Q: The target is a FeoA family protein from Succinimonas: MLFSELKSGQVAEIKAIKAGELHARRLYEMGFLPHTRISLEHVATLGSPVIAGIRGFCIVLGKKDADSIEVEVISE

The starting antibody Fv, with heavy (HC) and light (LC) chains each numbered sequentially, is: VH: QVQLQQPGAELVMPGASVKLSCKASGYTFTDYNMHWVKQRPGEGLEWIGEIDWPSGKINDNQKFKGKATLTVDKSSSTAYMQLSSLTSEDSAVYYCAREDSPNRPGPFLTYWGQGTSVTVSS VL: DIQMTQSPSSLSASLGGKVTITCKASQDISYYVAWYQHKPGKGPRLLIHYTFLLFPGIPSRFSGSGSGRDYSFSISNLEPVDIATYYCLQNRGTQTFGAGTKLELK

This is the structural model for those sequences.
Amino acid sequence: MLFSELKSGQVAEIKAIKAGELHARRLYEMGFLPHTRISLEHVATLGSPVIAGIRGFCIVLGKKDADSIEVEVISE
Amino acid sequence: QVQLQQPGAELVMPGASVKLSCKASGYTFTDYNMHWVKQRPGEGLEWIGEIDWPSGKINDNQKFKGKATLTVDKSSSTAYMQLSSLTSEDSAVYYCAREDSPNRPGPFLTYWGQGTSVTVSS
Amino acid sequence: DIQMTQSPSSLSASLGGKVTITCKASQDISYYVAWYQHKPGKGPRLLIHYTFLLFPGIPSRFSGSGSGRDYSFSISNLEPVDIATYYCLQNRGTQTFGAGTKLELK
């Protein structure tokens, strides 16, 4: 499933980056690596942007970024 | 500071077995998966298998089933690979290598031993 | 298993020049690619992981790119210390290496 499909408070593990080369490079450089835990901390009223929790940090993600991160839910 | 110590060379007879060692230091042995890789003379690298932590489970390449047996001694922080029924095809350098990420399927092999050169006499 | 077809098998290049090595996977490996440098008598050295990311301590003259099934590795400003054999590795499934590329200086 995609990170954009998570519900607030869910924790998942990153499986892949589903983006073109330039976009994927930026996401990998920001630390969105496979086997990394990621959580959905907050969703804006219109569904974007969202706040992701990763490696103890909060990062603001737009819809395009959130749609590019394939995840597997760890806890519901 | 992470070190993987391997014997430099082993000379063995065809049909025999050999047990290769890889002594780890500078980290907690059960925090990182250990892998084994083969390289025949003039050829590329070939993955043999790994020991997964914390499970202790062996994941190996089916190509080496019956040829290579992976074990560990946690008390001495040493990984072992036994090669059985040796033939000239088994003459190669064998590396142990450790993943970079603790306690999960790691992305890639970061720390390598210097390799053990196994020669099966003909 | 996922096959990695690495090319070329060997290269000759001049000091200060640039070379590019490619690997093609038998299926989509979603950026699960590393590049290693191997010199005789030593263990392989990780240069790049996840297609793009320089491992700590690796000079920026090494670079990687690619997507899907097609991946590339480049060395710019070639130095004598870059004489080695280079391998790609995929880690999407059971790990498989490319056949290697020997780099020689002219």
């Amino acid at each position: 499933m995609l990170f954009s499909e998570l519900k607030s408070g869910q924790v998942a593990e990153i499986k892949a980056i589903k983006a073109g080369e330039l976009h994927a490079r930026r996401l990998y450089e920001m630390g969105f690596l496979p086997h990394t835990r990621i959580s959905l901390e907050h969703v804006a009223t219109l569904g974007s942007p969202v706040i992701a929790g990763i490696r103890g940090f909060c990062i603001v993600l737009g819809k395009k970024d959130a749609d590019s991160i394939e995840v597997e839910v760890i806890s519901e | 500071q992470v070190q993987l110590q391997q014997p430099g060379a082993e000379l063995v007879m065809p049909g025999a077995s050999v047990k290769l060692s890889c002594k780890a230091s500078g980290y907690t042995f059960t925090d990182y998966n250990m892998h084994w890789v083969k390289q025949r003379p003039g050829e590329g690298l070939e993955w043999i298998g790994e020991i997964d932590w914390p499970s202790g489970k062996i994941n190996d390449n089916q190509k080496f089933k019956g040829k290579a047996t992976l074990t560990v001694d946690k008390s001495s922080s040493t990984a072992y690979m036994q090669l059985s029924s040796l033939t000239s095809e088994d003459s190669a350098v064998y590396y142990c290598a450790r993943e970079d990420s603790p306690n999960r399927p790691g992305p890639f092999l970061t720390y390598w031993g210097q390799g053990t050169s196994v020669t099966v006499s003909s | 298993d996922i096959q990695m077809t690495q090319s070329p098998s060997s290269l000759s290049a001049s000091l200060g020049g640039k070379v590019t090595i490619t690997c093609k996977a038998s299926q989509d490996i979603s950026y699960y690619v590393a590049w290693y440098q191997h010199k005789p008598g030593k263990g392989p050295r990780l240069l790049i992981h996840y297609t793009f990311l320089l491992f700590p301590g690796i000079p920026s003259r090494f670079s990687g790119s690619g997507s899907g099934r097609d991946y590339s590795f480049s060395i710019s400003n070639l130095e004598p210390v870059d004489i080695a054999t280079y391998y790609c590795l995929q880690n999407r499934g059971t790990q498989t290496f490319g056949a290697g590329t020997k780099l020689e200086l002219k």

A: All structures and outcomes here are computed rather than measured, with each effect drawn from a comparison of predicted interfaces.

Q: What would you expect from LC tyrosine 32 to serine with LC phenylalanine 52 to tyrosine?

A: Expect much weaker binding. In the parent sequence, LC Tyr32 in CDR-L1 hydrogen-bonds to the target's Lys15 backbone and rests on its Pro34. LC Phe52 in CDR-L2 lies against the target helix at Glu21, Ala24, Arg25 and Tyr28. The mutant has no reliable placement, and neither mutation can be blamed alone.

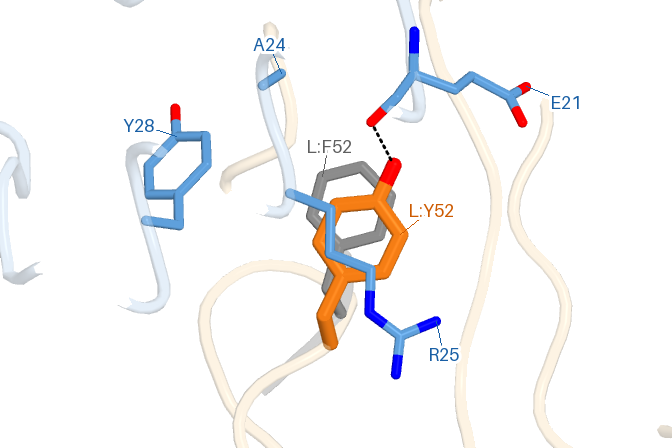
LC phenylalanine 52 to tyrosine, old side chain gray and new orange, with target Glu21, Ala24, Arg25 and Tyr28 in blue. In every panel, a dashed line is a polar contact in that particular model; the description keeps to bonds found in a majority of the models.

Q: Could LC phenylalanine 52 to lysine with LC leucine 53 to phenylalanine tighten the predicted hold?

A: No, the modelled hold is far looser. LC Leu53 normally meets target Tyr28 and Glu29, beside LC Phe52. Added charge and bulk may disrupt this hydrophobic pair, though no dependable pose shows how.

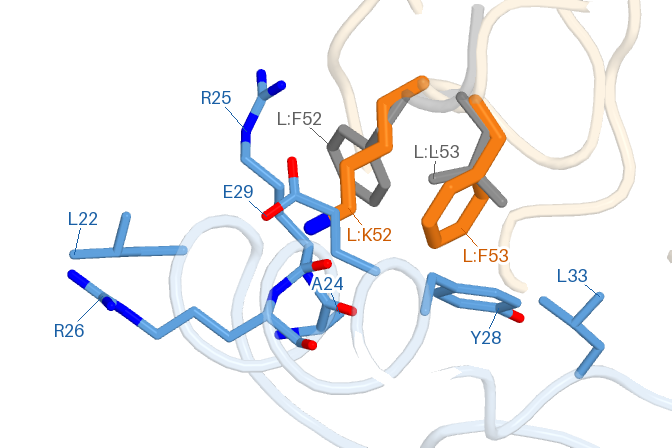
LC phenylalanine 52 to lysine and leucine 53 to phenylalanine, overlaid on the parent pose near target Arg25, Tyr28 and Glu29.

Q: What happens to predicted affinity with LC tyrosine 31 to lysine and LC tyrosine 32 to proline?

A: Predicted affinity falls sharply. LC Tyr31 hydrogen-bonds to the target backbone at Ala19 and Glu21 and leans on its Glu21, Ala24 and Tyr28. The mutant's pose is uncertain, but it gives up both rings, and proline may distort CDR-L1.

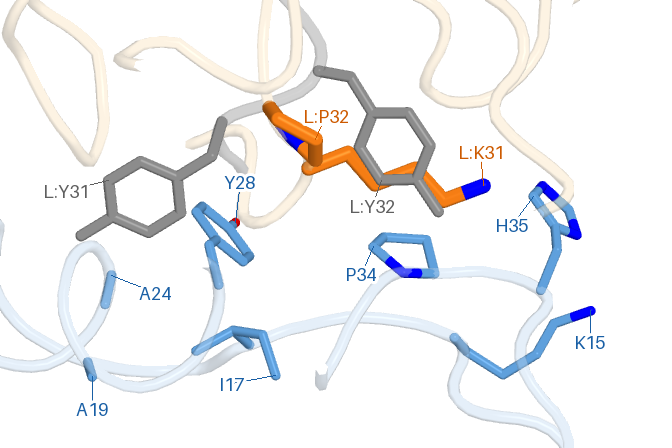
LC tyrosine 31 to lysine and tyrosine 32 to proline, with target Lys15, Ala19, Tyr28 and Pro34.

Q: Would HC arginine 104 to methionine with LC tyrosine 50 to arginine be worth keeping?

A: No, computed binding declines steeply. HC Arg104 in CDR-H3 only grazes target His35 and Arg37, whereas LC Tyr50 in CDR-L2 covers target Tyr28, Leu33 and Pro34. That largely nonpolar patch may suit arginine poorly, but paired mutations and an unsettled pose leave the cause open.

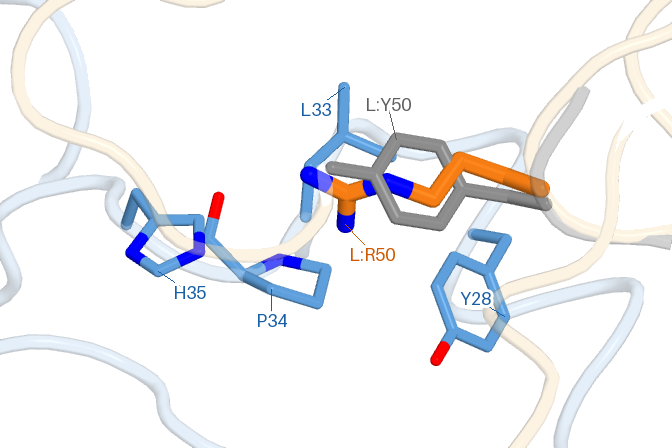
LC tyrosine 50 to arginine, overlaid on the parent pose near target Tyr28, Leu33 and Pro34.

Q: What would you expect from LC phenylalanine 52 to arginine alone?

A: Expect far weaker binding, with no trustworthy pose. Arginine probably cannot replace the ring's fit against the helix, and it would put positive charge near target Arg25.

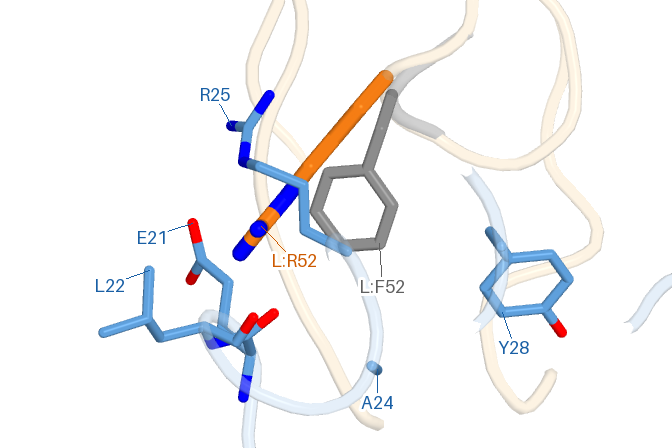
LC phenylalanine 52 to arginine, overlaid on the parent pose near target Ala24, Arg25 and Tyr28.

Q: Could LC serine 30 to asparagine with LC tyrosine 50 to tryptophan give a tighter modelled hold?

A: Yes, a tighter hold is predicted, and this becomes the parent sequence. LC Ser30's backbone hydrogen bond to target Tyr28 gives way to one from LC Asn30 to the target's Ile17 backbone. The broader LC Trp50 keeps target Tyr28, Leu33 and Pro34 and reaches His35, which HC Pro105 now also meets. Either mutation may contribute.

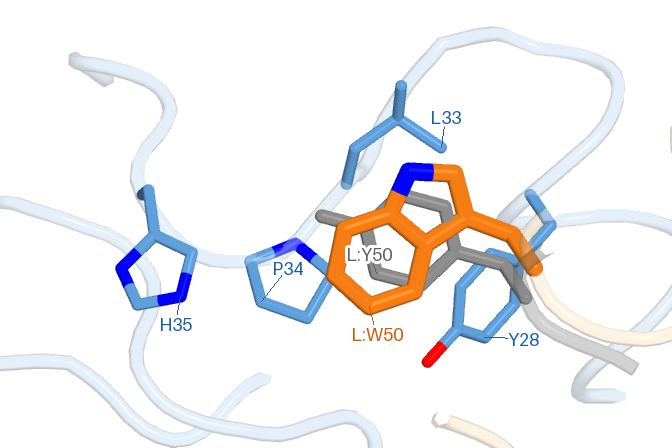
LC tyrosine 50 to tryptophan, with target Tyr28, Leu33, Pro34 and His35.

Q: How does computed affinity respond to LC phenylalanine 52 to tryptophan with LC leucine 53 to glutamate?

A: Computed affinity drops greatly. LC Trp52 retains the same helix partners, but LC Glu53 loses target Glu29, perhaps through charge repulsion. LC Tyr31 leaves target Tyr28, LC Trp50 leaves target Leu33, and LC Gly64 loses its backbone hydrogen bond to target Arg25. Although LC Asn30 picks up target Ala16, the interface seems less well seated.

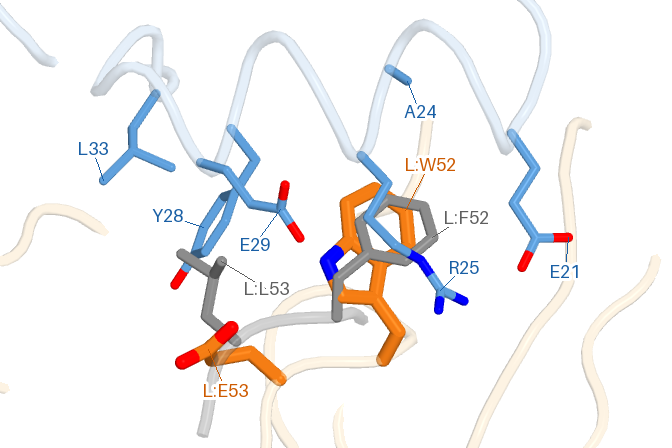
LC phenylalanine 52 to tryptophan and leucine 53 to glutamate, with target Arg25, Tyr28 and Glu29.

Q: Is LC phenylalanine 52 to tyrosine worth adopting by itself?

A: No, predicted binding declines severely, and no clear pose emerges. Only a hydroxyl is added, suggesting that the site against target Ala24 and its neighbours has little tolerance for extra size or polarity.

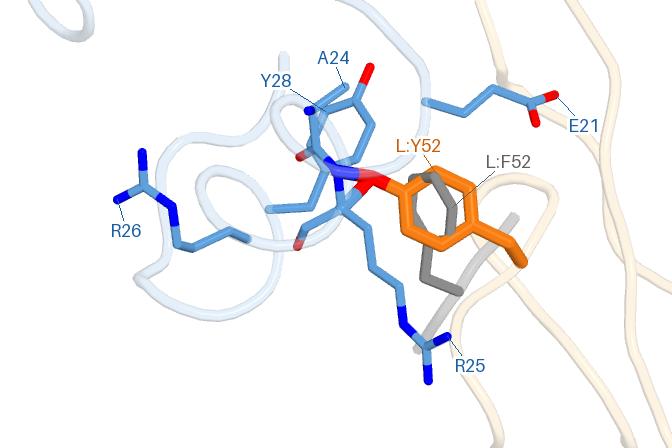
LC phenylalanine 52 to tyrosine, with target Glu21, Ala24, Arg25 and Tyr28.

Q: What would you expect from LC tyrosine 31 to tryptophan with LC leucine 53 to alanine?

A: Expect much weaker binding. Tryptophan may crowd target Ala24 and Tyr28, while alanine may fall short of target Tyr28 and Glu29. Without a reliable placement, both remain guesses.

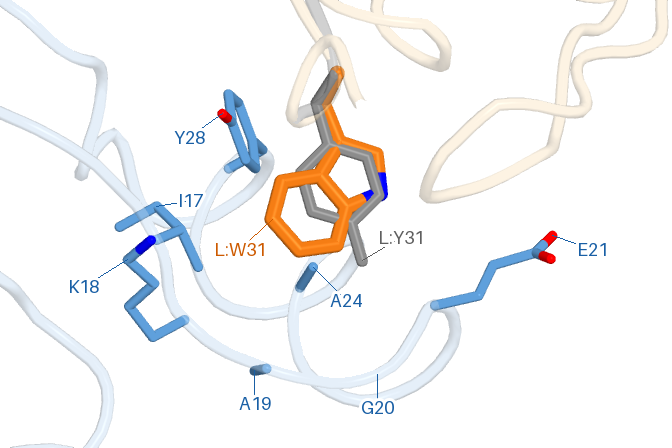
LC tyrosine 31 to tryptophan, overlaid on the parent pose near target Ala19, Ala24 and Tyr28.

Q: Could HC arginine 104 to lysine tighten the predicted hold?

A: No, the modelled hold stays similar, so the parent sequence stands. Arginine has no stable partner here, while lysine forms a salt bridge with target Glu13. That pairing may barely repay the cost of shedding water.

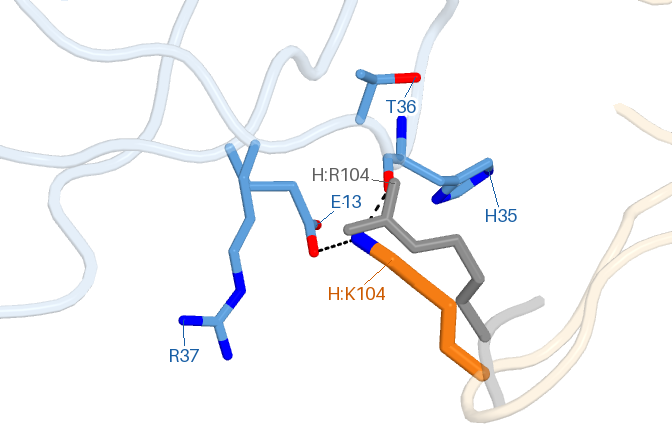
HC arginine 104 to lysine, with target Glu13, His35 and Arg37.

Q: What happens to predicted affinity with LC tyrosine 31 to glutamate?

A: Predicted affinity falls a long way, leaving the pose unresolved. The ring against target Ala24 and Tyr28 is gone, and a negative charge near target Glu21 is probably unwelcome.

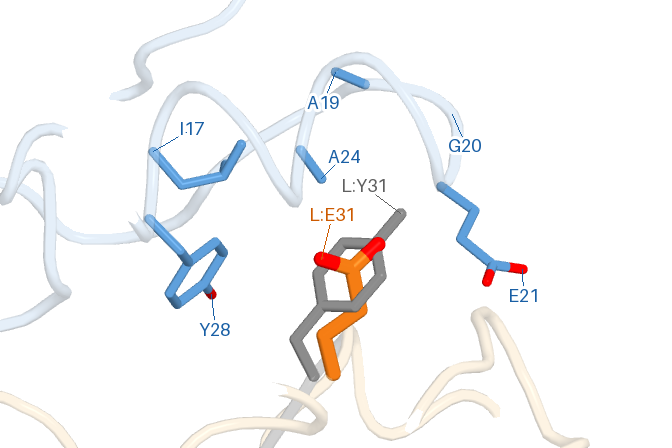
LC tyrosine 31 to glutamate, overlaid on the parent pose near target Glu21, Ala24 and Tyr28.

Q: Would LC tyrosine 31 to phenylalanine with LC tyrosine 32 to asparagine be worth keeping?

A: Yes, computed binding improves, and both enter the parent sequence. LC Phe31 forgoes the hydrogen bond to the target's Ala19 backbone but rests against its Glu21 as well as Ala24 and Tyr28. LC Asn32 loses tyrosine's contact with target Pro34. The ring at LC 31 seems to matter more than its hydroxyl, though neither mutation is isolated.

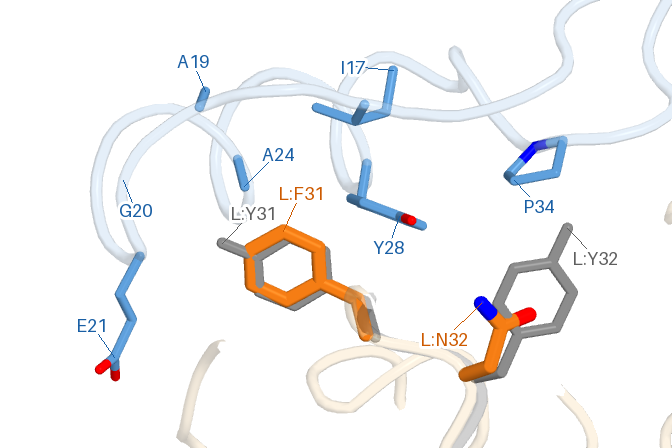
LC tyrosine 31 to phenylalanine and tyrosine 32 to asparagine, with target Glu21, Ala24, Tyr28 and Pro34.

Q: What would you expect from LC phenylalanine 52 to leucine with LC leucine 53 to isoleucine?

A: Expect far weaker binding, with no convincing pose. Both side chains stay hydrophobic, so the target helix around Arg25 and Tyr28 probably needs a particular shape too.

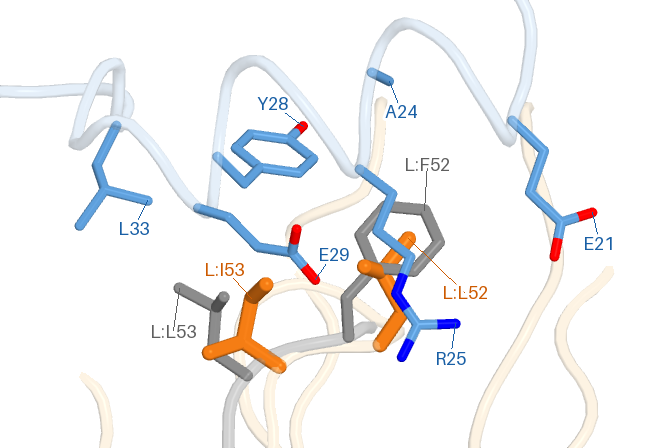
LC phenylalanine 52 to leucine and leucine 53 to isoleucine, with target Ala24, Arg25, Tyr28 and Glu29.

Q: Could LC asparagine 30 to glycine with LC tryptophan 50 to phenylalanine strengthen the modelled hold?

A: No, a much looser hold is predicted, and the placement is doubtful. Glycine may loosen the loop that bonds to target Ile17, and a smaller ring may cover less of target Tyr28, Leu33, Pro34 and His35.

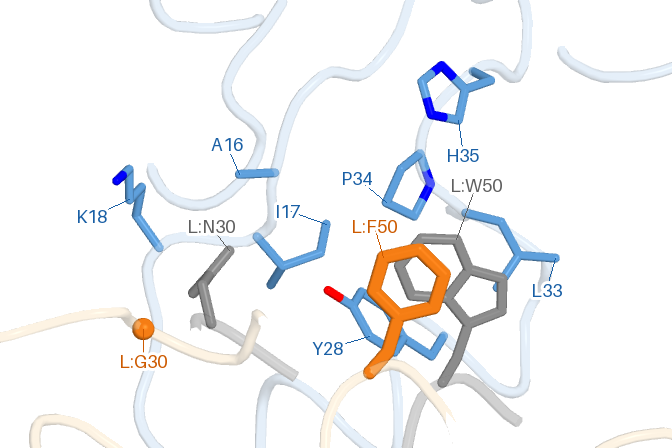
LC asparagine 30 to glycine and tryptophan 50 to phenylalanine, with target Ile17, Tyr28, Pro34 and His35.

Q: What happens to computed affinity with HC asparagine 103 to serine and LC asparagine 30 to lysine?

A: Computed affinity falls steeply. HC 103 goes from no lasting contact to brushing target His35. LC Lys30 loses the hydrogen bond to the target's Ile17 backbone and only skims its Tyr28, a plausible cause that this pairing cannot establish.

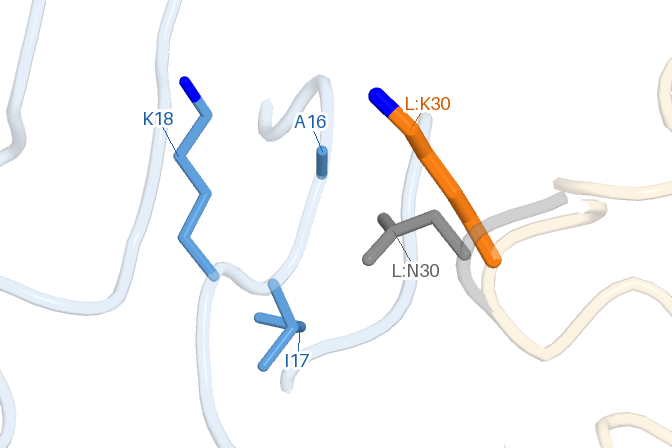
LC asparagine 30 to lysine, with target Ala16, Ile17 and Lys18.

Q: Is HC proline 105 to glycine worth adopting?

A: Yes, predicted binding improves, and it joins the parent sequence. Glycine gives up proline's contact with target His35, but HC Pro102 and HC Pro107 both settle against that histidine. Extra flexibility may let CDR-H3 fit better.

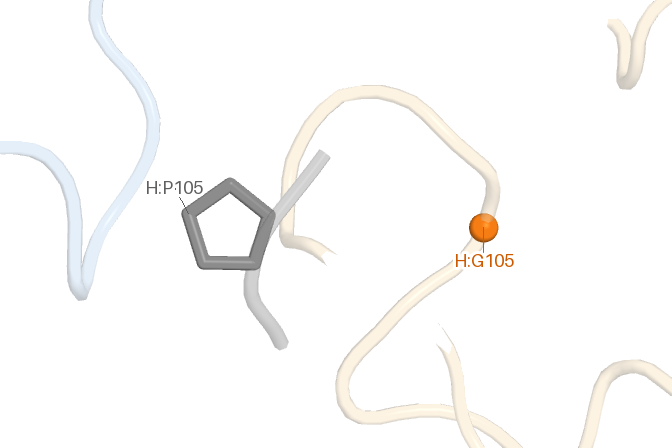
HC proline 105 to glycine, with the earlier binder overlaid on the new pose and no target residue near enough to draw.

Q: What would you expect from HC proline 102 to serine with LC phenylalanine 31 to tyrosine?

A: Expect weaker binding. HC Ser102 stays against target His35 and hydrogen-bonds to its backbone, but loses target Leu33. LC Tyr31 keeps the helix contacts and adds hydrogen bonds to the target backbone at Ala19 and Glu21. The new bonds may not offset lost nonpolar contact and the cost of burying hydroxyls.

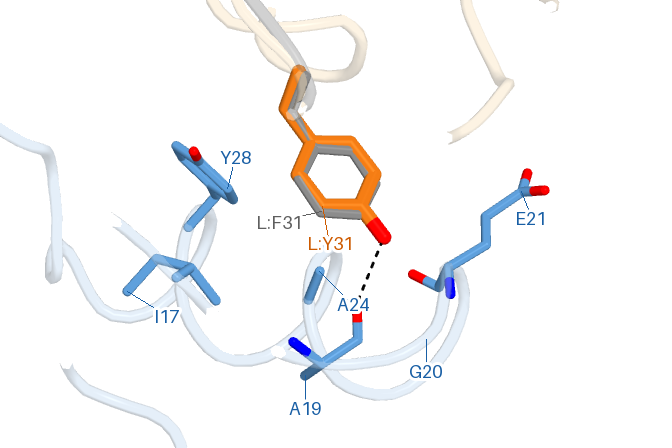
LC phenylalanine 31 to tyrosine, with target Ala19, Glu21, Ala24 and Tyr28.

Q: Which design comes out best overall?

A: It combines HC Gly105 with LC Asn30, Phe31, Asn32 and Trp50, and is predicted to bind far better than the start: VH: QVQLQQPGAELVMPGASVKLSCKASGYTFTDYNMHWVKQRPGEGLEWIGEIDWPSGKINDNQKFKGKATLTVDKSSSTAYMQLSSLTSEDSAVYYCAREDSPNRGGPFLTYWGQGTSVTVSS VL: DIQMTQSPSSLSASLGGKVTITCKASQDINFNVAWYQHKPGKGPRLLIHWTFLLFPGIPSRFSGSGSGRDYSFSISNLEPVDIATYYCLQNRGTQTFGAGTKLELK

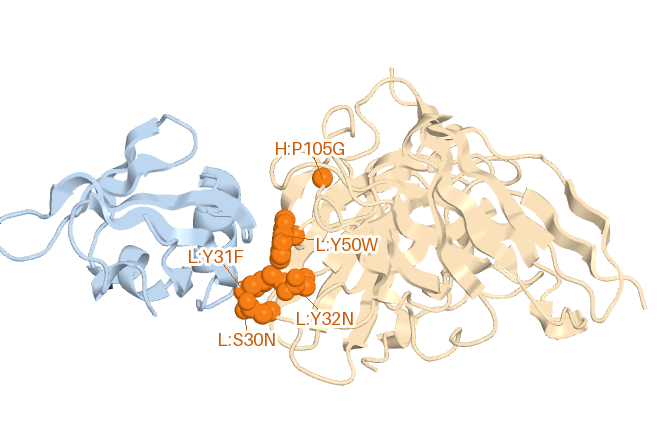
The final complex, target pale blue and binder pale orange, with side chains that differ from the start as orange spheres.

Q: What does this target want from a binder?

A: The predictions favor closely fitted hydrophobic side chains around target Tyr28: phenylalanines at LC 31 and 52 against the helix, leucine at LC 53, and tryptophan at LC 50 reaching target Pro34. They also favor LC Asn30 bonding to the target's Ile17 backbone, and glycine at HC 105 with HC Pro102 and Pro107 against target His35. In the framework, the backbones of LC Gly64 and Gly66 bond to target Arg25 and Glu21, respectively.

They disfavor replacing LC Phe52, even with tyrosine, and putting charge at LC 31. Charge at LC 30, 50 or 53 also looks risky, though that evidence comes only from paired mutations. An added hydrogen bond or salt bridge does not by itself promise better predicted binding.